Side-chain changes in a nanobody designed against ribosomal protein uS15

The target is small ribosomal subunit protein uS15 from Neorickettsia, or possibly one domain of it: MVDEKAEVIKKFRTADNDTGSAFVQVALFTRRINNLTRHLQGFKKDYSSRLGLLKIISKRRRLLNYLAKNDCQGCKNLMEMLDIRK

The starting binder is a nanobody, numbered sequentially along its chain: QVQLQESGGGLVQPGGSLRLSCAASGSISSVLAMGWYRQTPGNQRELVATILSDGKATYADSLKGRFTISRENAENTVYLQMNSLKPEDTAIYYCKYIVALRSGRGRAYWGQGTQVTVSS

Predicted starting complex, target first:
């Protein structure tokens, strides 16, 4: 009984261990990056949003590095179509 | 299994217009991006345009201002409006979707291609 609950809890780990979740997260981060970039074109002195943008870019880069090691072709296809520079 | 089918190609005079469409048969979930590529004989496929789920479109630099990509959200259908066509636009045009599978893999699906010929 306790072992079964522990197994269920382990299966609900974060998406960082799941390649499919990493693909979705890259797409979601790309959407957030695009929105923030558009916002900052009109609000150049919003330094808090600019710091947030840099953090999201860094998170996306770490996810892309993970994908490149675990699904190289899928990563290349995604980067090309999302217009993500190497 | 998912299959993509392009339509709307054909023969057109220089300066003319065509509208390509790409529709999916089968069930598609989690489409991350859709786009168009083209290929001339003896060359590799080149990216023409992409559109993301939020509507952001990106174009190859040489096509800027002449082509417009758009999508129908409810039907997972992508379009390419091609205006001011030139003979160098003659190619086979392919649509491509990127899908996040439940297995955790990213998978690309390609259409079979539609011929566009721009000639007097």
């Amino acid at each position: 009984m306790v072992d079964e609950k522990a197994e269920v809890i382990k299966k609900f780990r974060t998406a960082d261990n799941d390649t499919g979740s990493a693909f979705v997260q890259v797409a979601l981060f790309t959407r957030r990056i695009n929105n923030l970039t558009r916002h900052l074109q009109g609000f150049k002195k919003d330094y808090s949003s600019r710091l947030g943008l840099l953090k999201i870019i860094s998170k996306r880069r770490r996810l892309l590095n993970y994908l490149a090691k675990n699904d190289c072709q899928g990563c290349k296809n995604l980067m090309e179509m999302l217009d993500i520079r190497k | 299994q998912v299959q993509l089918q392009e339509s709307g190609g054909g023969l057109v005079q220089p300066g003319g217009s065509l509208r390509l469409s790409c529709a999916a048969s089968g069930s598609i979930s989690s489409v991350l991006a859709m786009g168009w590529y083209r290929q001339t004989p003896g060359n590799q496929r080149e990216l023409v345009a992409t559109i993301l789920s939020d509507g952001k479109a990106t174009y190859a630099d040489s096509l800027k201002g002449r082509f417009t990509i758009s999508r129908e959200n409810a039907e997972n259908t992508v379009y390419l409006q091609m205006n001011s066509l030139k003979p160098e636009d003659t190619a086979i045009y392919y649509c491509k979707y990127i899908v996040a599978l439940r297995s955790g893999r990213g998978r690309a699906y390609w259409g079979q291609g539609t011929q566009v010929t721009v000639s007097s």

All structures here are computed, so every effect on binding is a prediction rather than a measurement.

The first variant carries p.Thr50Phe in the binder's CDR2. Thr50 has no assignable contacts, because the starting design cannot be placed reliably on the target. Introduced into this binder, the mutation is a predicted setback for binding. The placement stays uncertain, so no contact explains why an aromatic ring fares worse than a small polar side chain.

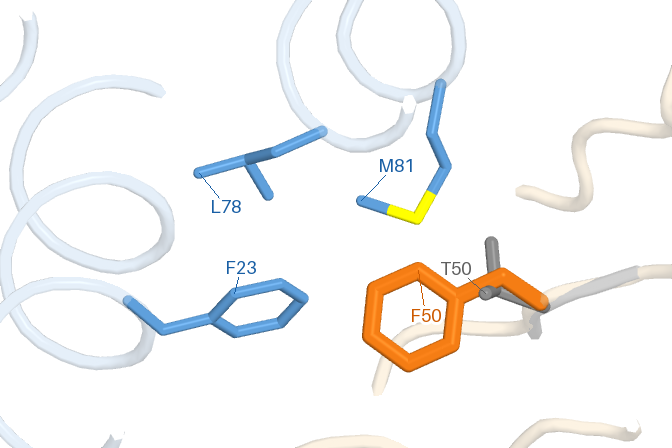
Binder p.Thr50Phe near target Phe23, Leu78 and Met81, with the old binder laid onto the new pose, the old side chain gray, the new one orange and target residues blue. The close-ups each come from a single predicted structure, whose polar contacts are dashed; only those that persist from model to model count as bonds in the text.

In CDR1, p.Ala33Arg exchanges a methyl group, whose partners are likewise unknown, for a long, positively charged side chain. Here the mutation lowers predicted binding relative to the starting design. No dependable complex emerges to show whether size or charge is responsible.

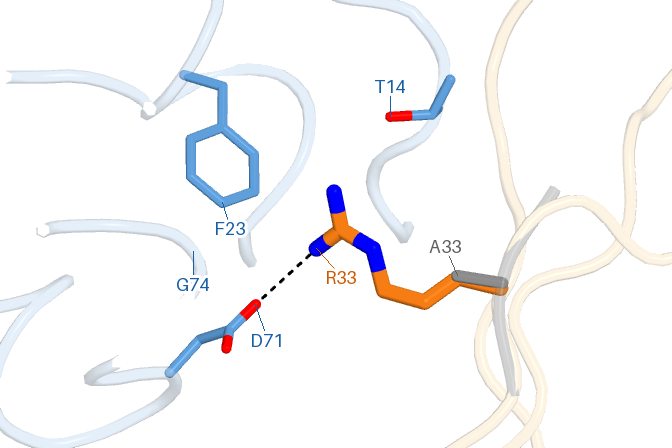
Binder p.Ala33Arg, overlaid in the new pose, with target Thr14, Phe23, Asp71 and Gly74.

Next door, p.Leu32Ser replaces a hydrophobic residue of undetermined contacts with a small polar one. Adding it to the starting binder is expected to make binding weaker. Lost nonpolar surface is a possible cause, although the binder's position remains unresolved.

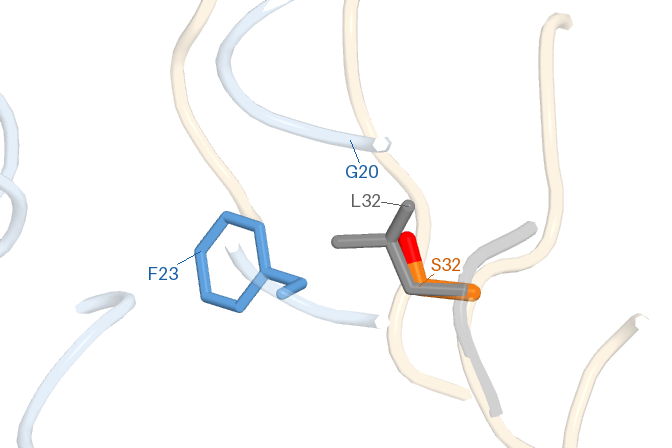
Binder p.Leu32Ser, overlaid in the new pose, with target Gly20 and Phe23.

The mutation p.Thr58Tyr puts a phenol ring in place of a CDR2 threonine with no established partner. This variant is predicted to lose affinity for the target. Its docking is too uncertain to supply a reason.

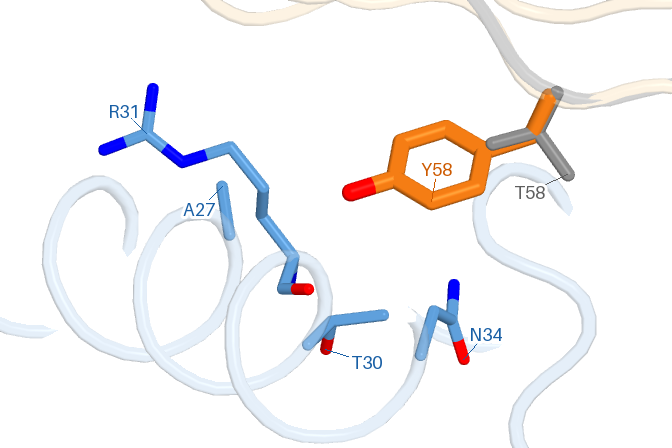
Binder p.Thr58Tyr, overlaid in the new pose, with target Ala27, Thr30, Arg31 and Asn34.

At the base of CDR3, p.Lys96Trp trades a flexible, charged residue, its contacts still undefined, for a bulky indole. With this mutation, modelled binding weakens. Again there is no trustworthy interface to interpret.

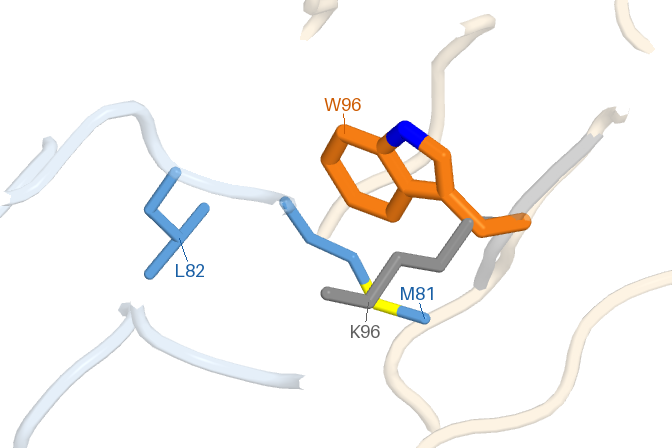
Binder p.Lys96Trp, overlaid in the new pose, with target Met81 and Leu82.

Further along CDR3, p.Gly106Lys adds a long side chain where glycine has no known target contact. The predicted result is a regression from the starting design, which remains the current lead. The loop may need glycine's flexibility, but the unsettled model cannot confirm this.

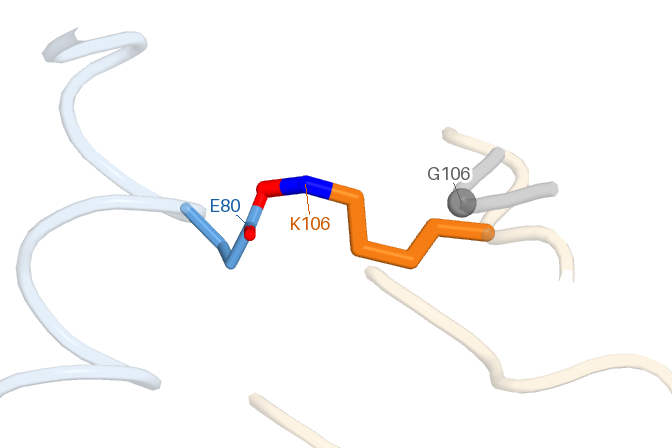
Binder p.Gly106Lys, overlaid in the new pose, with target Glu80.

In CDR2, p.Leu52Ser shortens a leucine of unknown contacts to a small hydroxyl-bearing residue. Introduced into this binder, it is a predicted improvement for binding, and the variant becomes the current lead. The nanobody now takes up a well-defined position, with Ser52 just grazing target Leu82. So slight a contact suggests that the benefit comes from removing an obstructive leucine more than from anything serine adds.

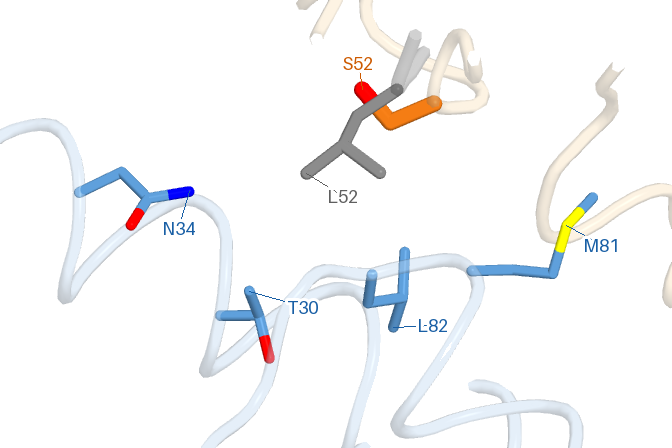
Binder p.Leu52Ser with target Thr30, Asn34, Met81 and Leu82.

On this Ser52 background, p.Ala33Ser adds a hydroxyl to a CDR1 methyl group that rests against target Met81. Here the mutation sharply lowers predicted binding. The defined arrangement is lost, plausibly because burying a hydroxyl against methionine strips it of water without offering a good hydrogen bond in return.

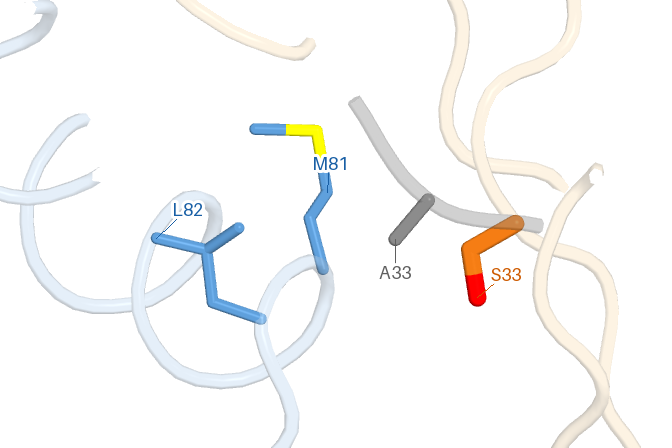
Binder p.Ala33Ser with target Met81 and Leu82.

The combination p.Leu32Pro + p.Lys56Arg + p.Gly106Ala alters all three CDRs. In the current lead, binder Leu32 lies against target Phe23, Val24 and Leu78, binder Lys56 touches and hydrogen-bonds to target Asn34, and the backbone of binder Gly106 hydrogen-bonds to target Asp71. Adding these mutations is expected to make binding much weaker. No reliable complex remains. Proline could distort CDR1 and give up hydrophobic contact, while alanine could restrict CDR3, but the three effects cannot be separated.

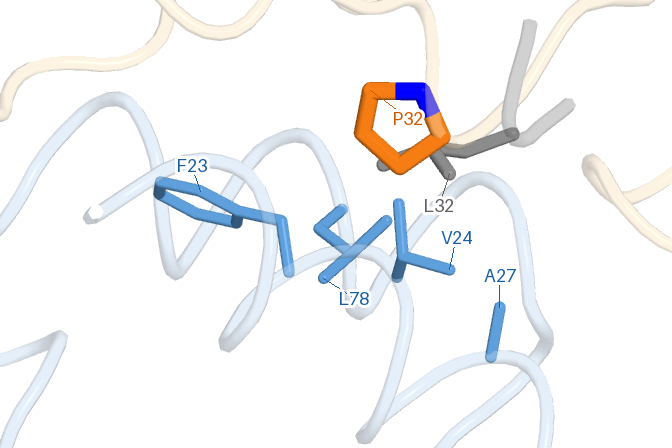
Binder p.Leu32Pro with target Phe23, Val24, Ala27 and Leu78.

Three small residues grow in p.Ser30Trp + p.Gly35Lys + p.Gly104Arg. In CDR1, Ser30 and Gly35 only brush target Val24 and Met81, respectively, while Gly104 in CDR3 shares a main-chain hydrogen bond with target Gly20. This variant is predicted to lose a great deal of affinity, and it no longer docks convincingly. Crowding or a changed backbone shape is a reasonable explanation, though no single mutation can be blamed.

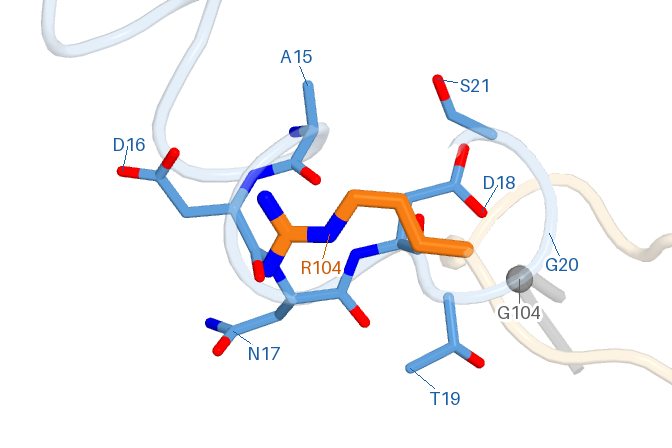
Binder p.Gly104Arg, laid onto the earlier pose, with target residues Ala15 through Ser21.

Made alone, p.Leu32Asn places an amide where the binder's leucine meets target Phe23, Val24 and Leu78. With this mutation, modelled binding weakens greatly, and the binder's placement becomes uncertain. Asparagine is not much smaller than leucine, so polarity is the likely problem on this nonpolar helical surface. The earlier result with serine fits that reading.

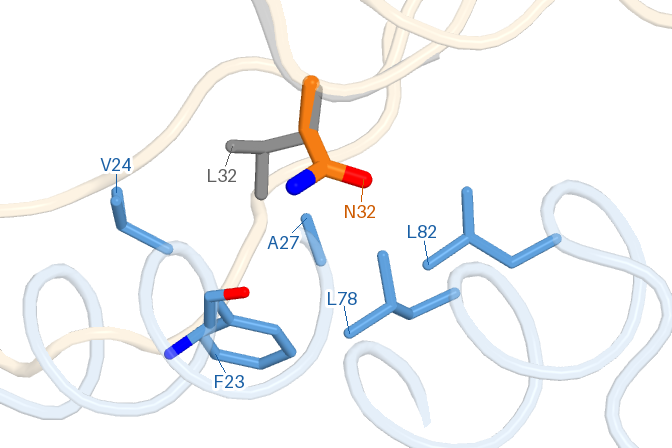
Binder p.Leu32Asn, laid onto the earlier pose, with target Phe23, Val24, Ala27, Leu78 and Leu82.

The mutation p.Gly35Ala adds a single methyl group to the CDR1 glycine that lightly touches target Met81. The predicted result is a large regression from the current lead, with no dependable interface. There may be no room for a side chain here, either against the target or within the nanobody, which would also fit the variant containing Lys35.

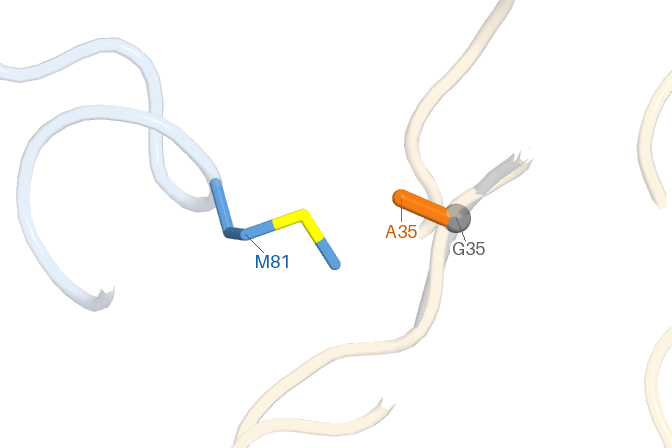
Binder p.Gly35Ala, laid onto the earlier pose, with target Met81.

The next variant is p.Ser30Arg + p.Thr58Asn + p.Tyr97Leu. Binder Ser30 skims target Val24, whereas Thr58 in CDR2 and Tyr97 in CDR3 make no consistent target contact. Introduced together, the mutations are a predicted improvement for binding, and all three join Ser52 in the current lead. Arg30 now lies against target Val24, presumably through its aliphatic stem, and Asn58 reaches the target loop residue Asp83. Leu97 still has no regular partner. The added contacts may explain the gain, but an internal effect of Leu97 is also possible, and none of the mutations is tested alone.

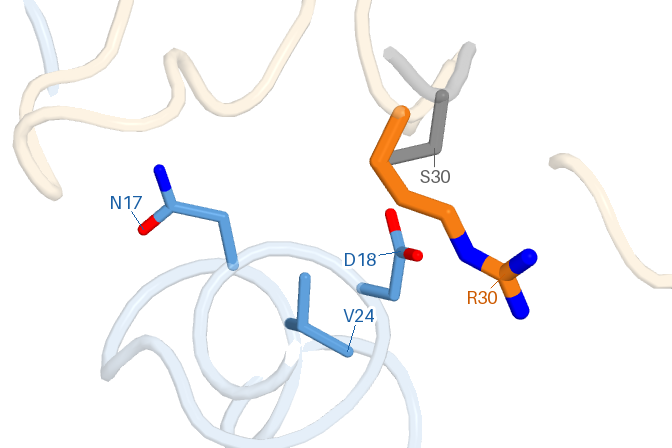
Binder p.Ser30Arg, overlaid in the new pose, with target Asn17, Asp18 and Val24.

In CDR3, p.Gly106His puts an imidazole on the residue whose backbone hydrogen-bonds to target Asp71. Here the mutation lowers predicted binding steeply and leaves the complex ill defined. Since variants with lysine or alanine at this position also fare worse, the loop probably depends on glycine's small size or backbone freedom.

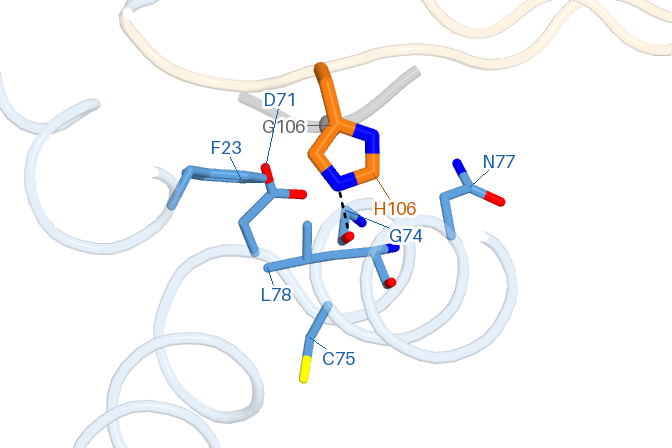
Binder p.Gly106His with target Phe23, Asp71, Gly74, Cys75, Asn77 and Leu78.

Another combination is p.Leu32Phe + p.Lys56Gly + p.Ser103Ala. Binder Leu32 sits against target Phe23, Val24 and Leu78, binder Lys56 leans on target Asn34, and Ser103 in CDR3 has no persistent contact. Adding these mutations is expected to make binding far weaker. The variant cannot be positioned with confidence. Phenylalanine may be too large for leucine's place, or glycine may loosen CDR2 and forfeit the Asn34 contact, but the individual contributions are unresolved.

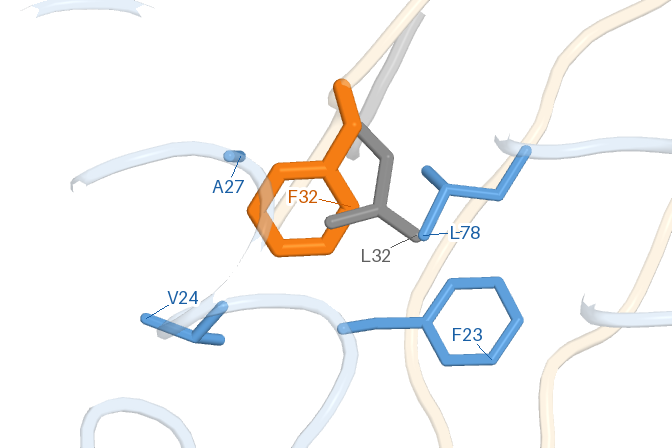
Binder p.Leu32Phe with target Phe23, Val24, Ala27 and Leu78.

The mutation p.Ile98Phe enlarges a hydrophobic CDR3 residue that contacts Asn77, Leu78 and Met81 on a target helix. This variant is predicted to gain affinity and becomes the current lead. Phe98 keeps those partners and also reaches target Phe23 and Gly74. The ring probably fills space beside Gly74, which has no side chain, and may benefit from aromatic contact with Phe23.

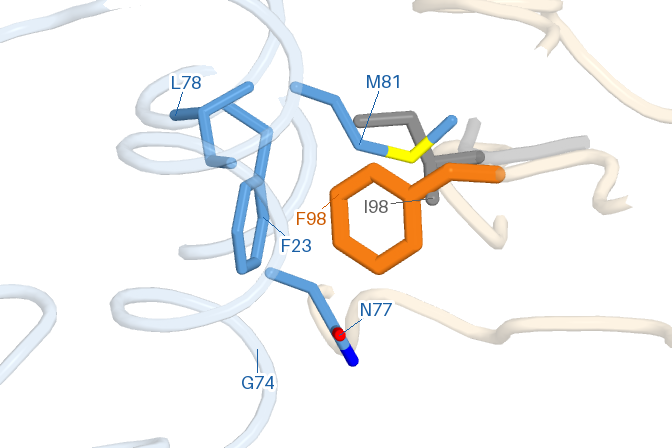
Binder p.Ile98Phe with target Phe23, Gly74, Asn77, Leu78 and Met81.

The variant p.Thr50Met + p.Gly104Asn + p.Arg105Lys changes CDR2 and CDR3. Binder Thr50 rests on target Met81 and hydrogen-bonds to its backbone, binder Gly104 bonds backbone to backbone with target Gly20, and binder Arg105 lies against target Asp71 in a salt bridge. With these mutations, modelled binding weakens greatly. Met50 still contacts Met81 but lacks the hydrogen bond, and Asn104 bonds to the backbone of target Ala22 in place of Gly20. Lys105 only grazes target Phe23, Asn70 and Asp71, forming no salt bridge despite its positive charge. Binder framework residue Leu47 also loses its contact with target Glu80. The disrupted polar interactions are a likely cause, although the loss cannot be assigned to one mutation.

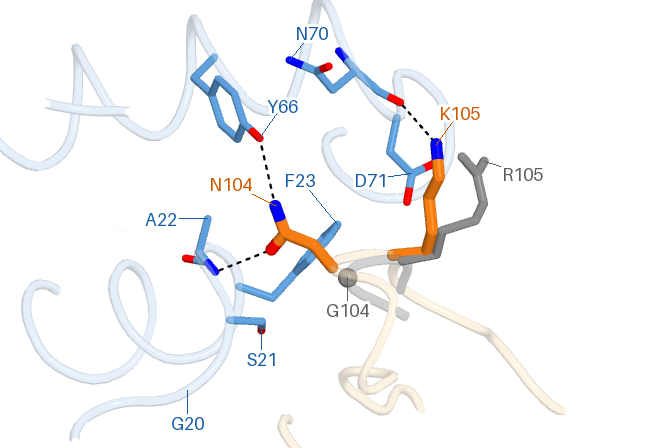
Binder p.Gly104Asn + p.Arg105Lys with target Gly20, Ala22, Phe23, Asn70 and Asp71.

The best design overall carries p.Ser30Arg + p.Leu52Ser + p.Thr58Asn + p.Tyr97Leu + p.Ile98Phe. It has a confidently modelled interface and is predicted to bind far better than the starting nanobody.

Its sequence is: QVQLQESGGGLVQPGGSLRLSCAASGSISRVLAMGWYRQTPGNQRELVATISSDGKANYADSLKGRFTISRENAENTVYLQMNSLKPEDTAIYYCKLFVALRSGRGRAYWGQGTQVTVSS

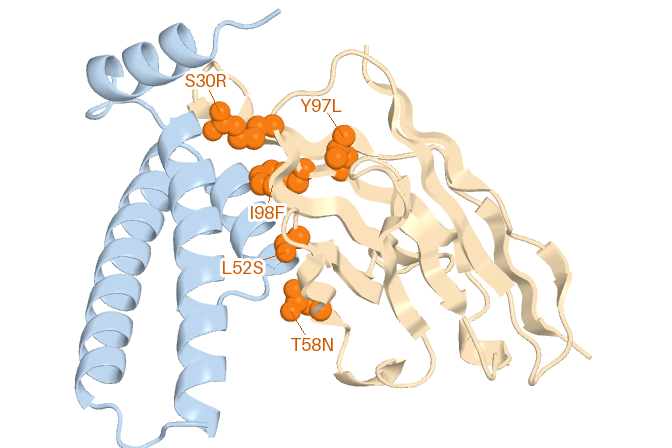
The whole final complex, with the target pale blue, the binder pale orange and side chains that differ from the start as orange spheres.

The predictions favor a binder that covers the target's hydrophobic helical surface, formed by Phe23, Val24, Leu78 and Met81, with closely fitted nonpolar side chains: leucine at binder position 32, alanine at 33 and phenylalanine at 98. They also prefer serine to leucine at 52, and glycine at 35. Binder Arg30, Asn58 and Leu97 are favored as a set.

Around this core, the favored design keeps hydrogen bonds from binder Thr50 to the target Met81 backbone, from binder Lys96 to target Asn77, and from the unvaried framework Tyr37 to target Glu80. Binder Leu47, Asp54 and Lys56 lie against target Glu80, Arg31 and Asn34, respectively. In CDR3, Gly104, Arg105 and Gly106 hold target Gly20 and Asp71 through backbone hydrogen bonds and a salt bridge, although the evidence for positions 104 and 105 comes only from combined mutations. The predictions argue against polar residues at binder positions 32 and 33, side chains at 35 and 106, and large hydrophobic replacements for Thr50 or Lys96.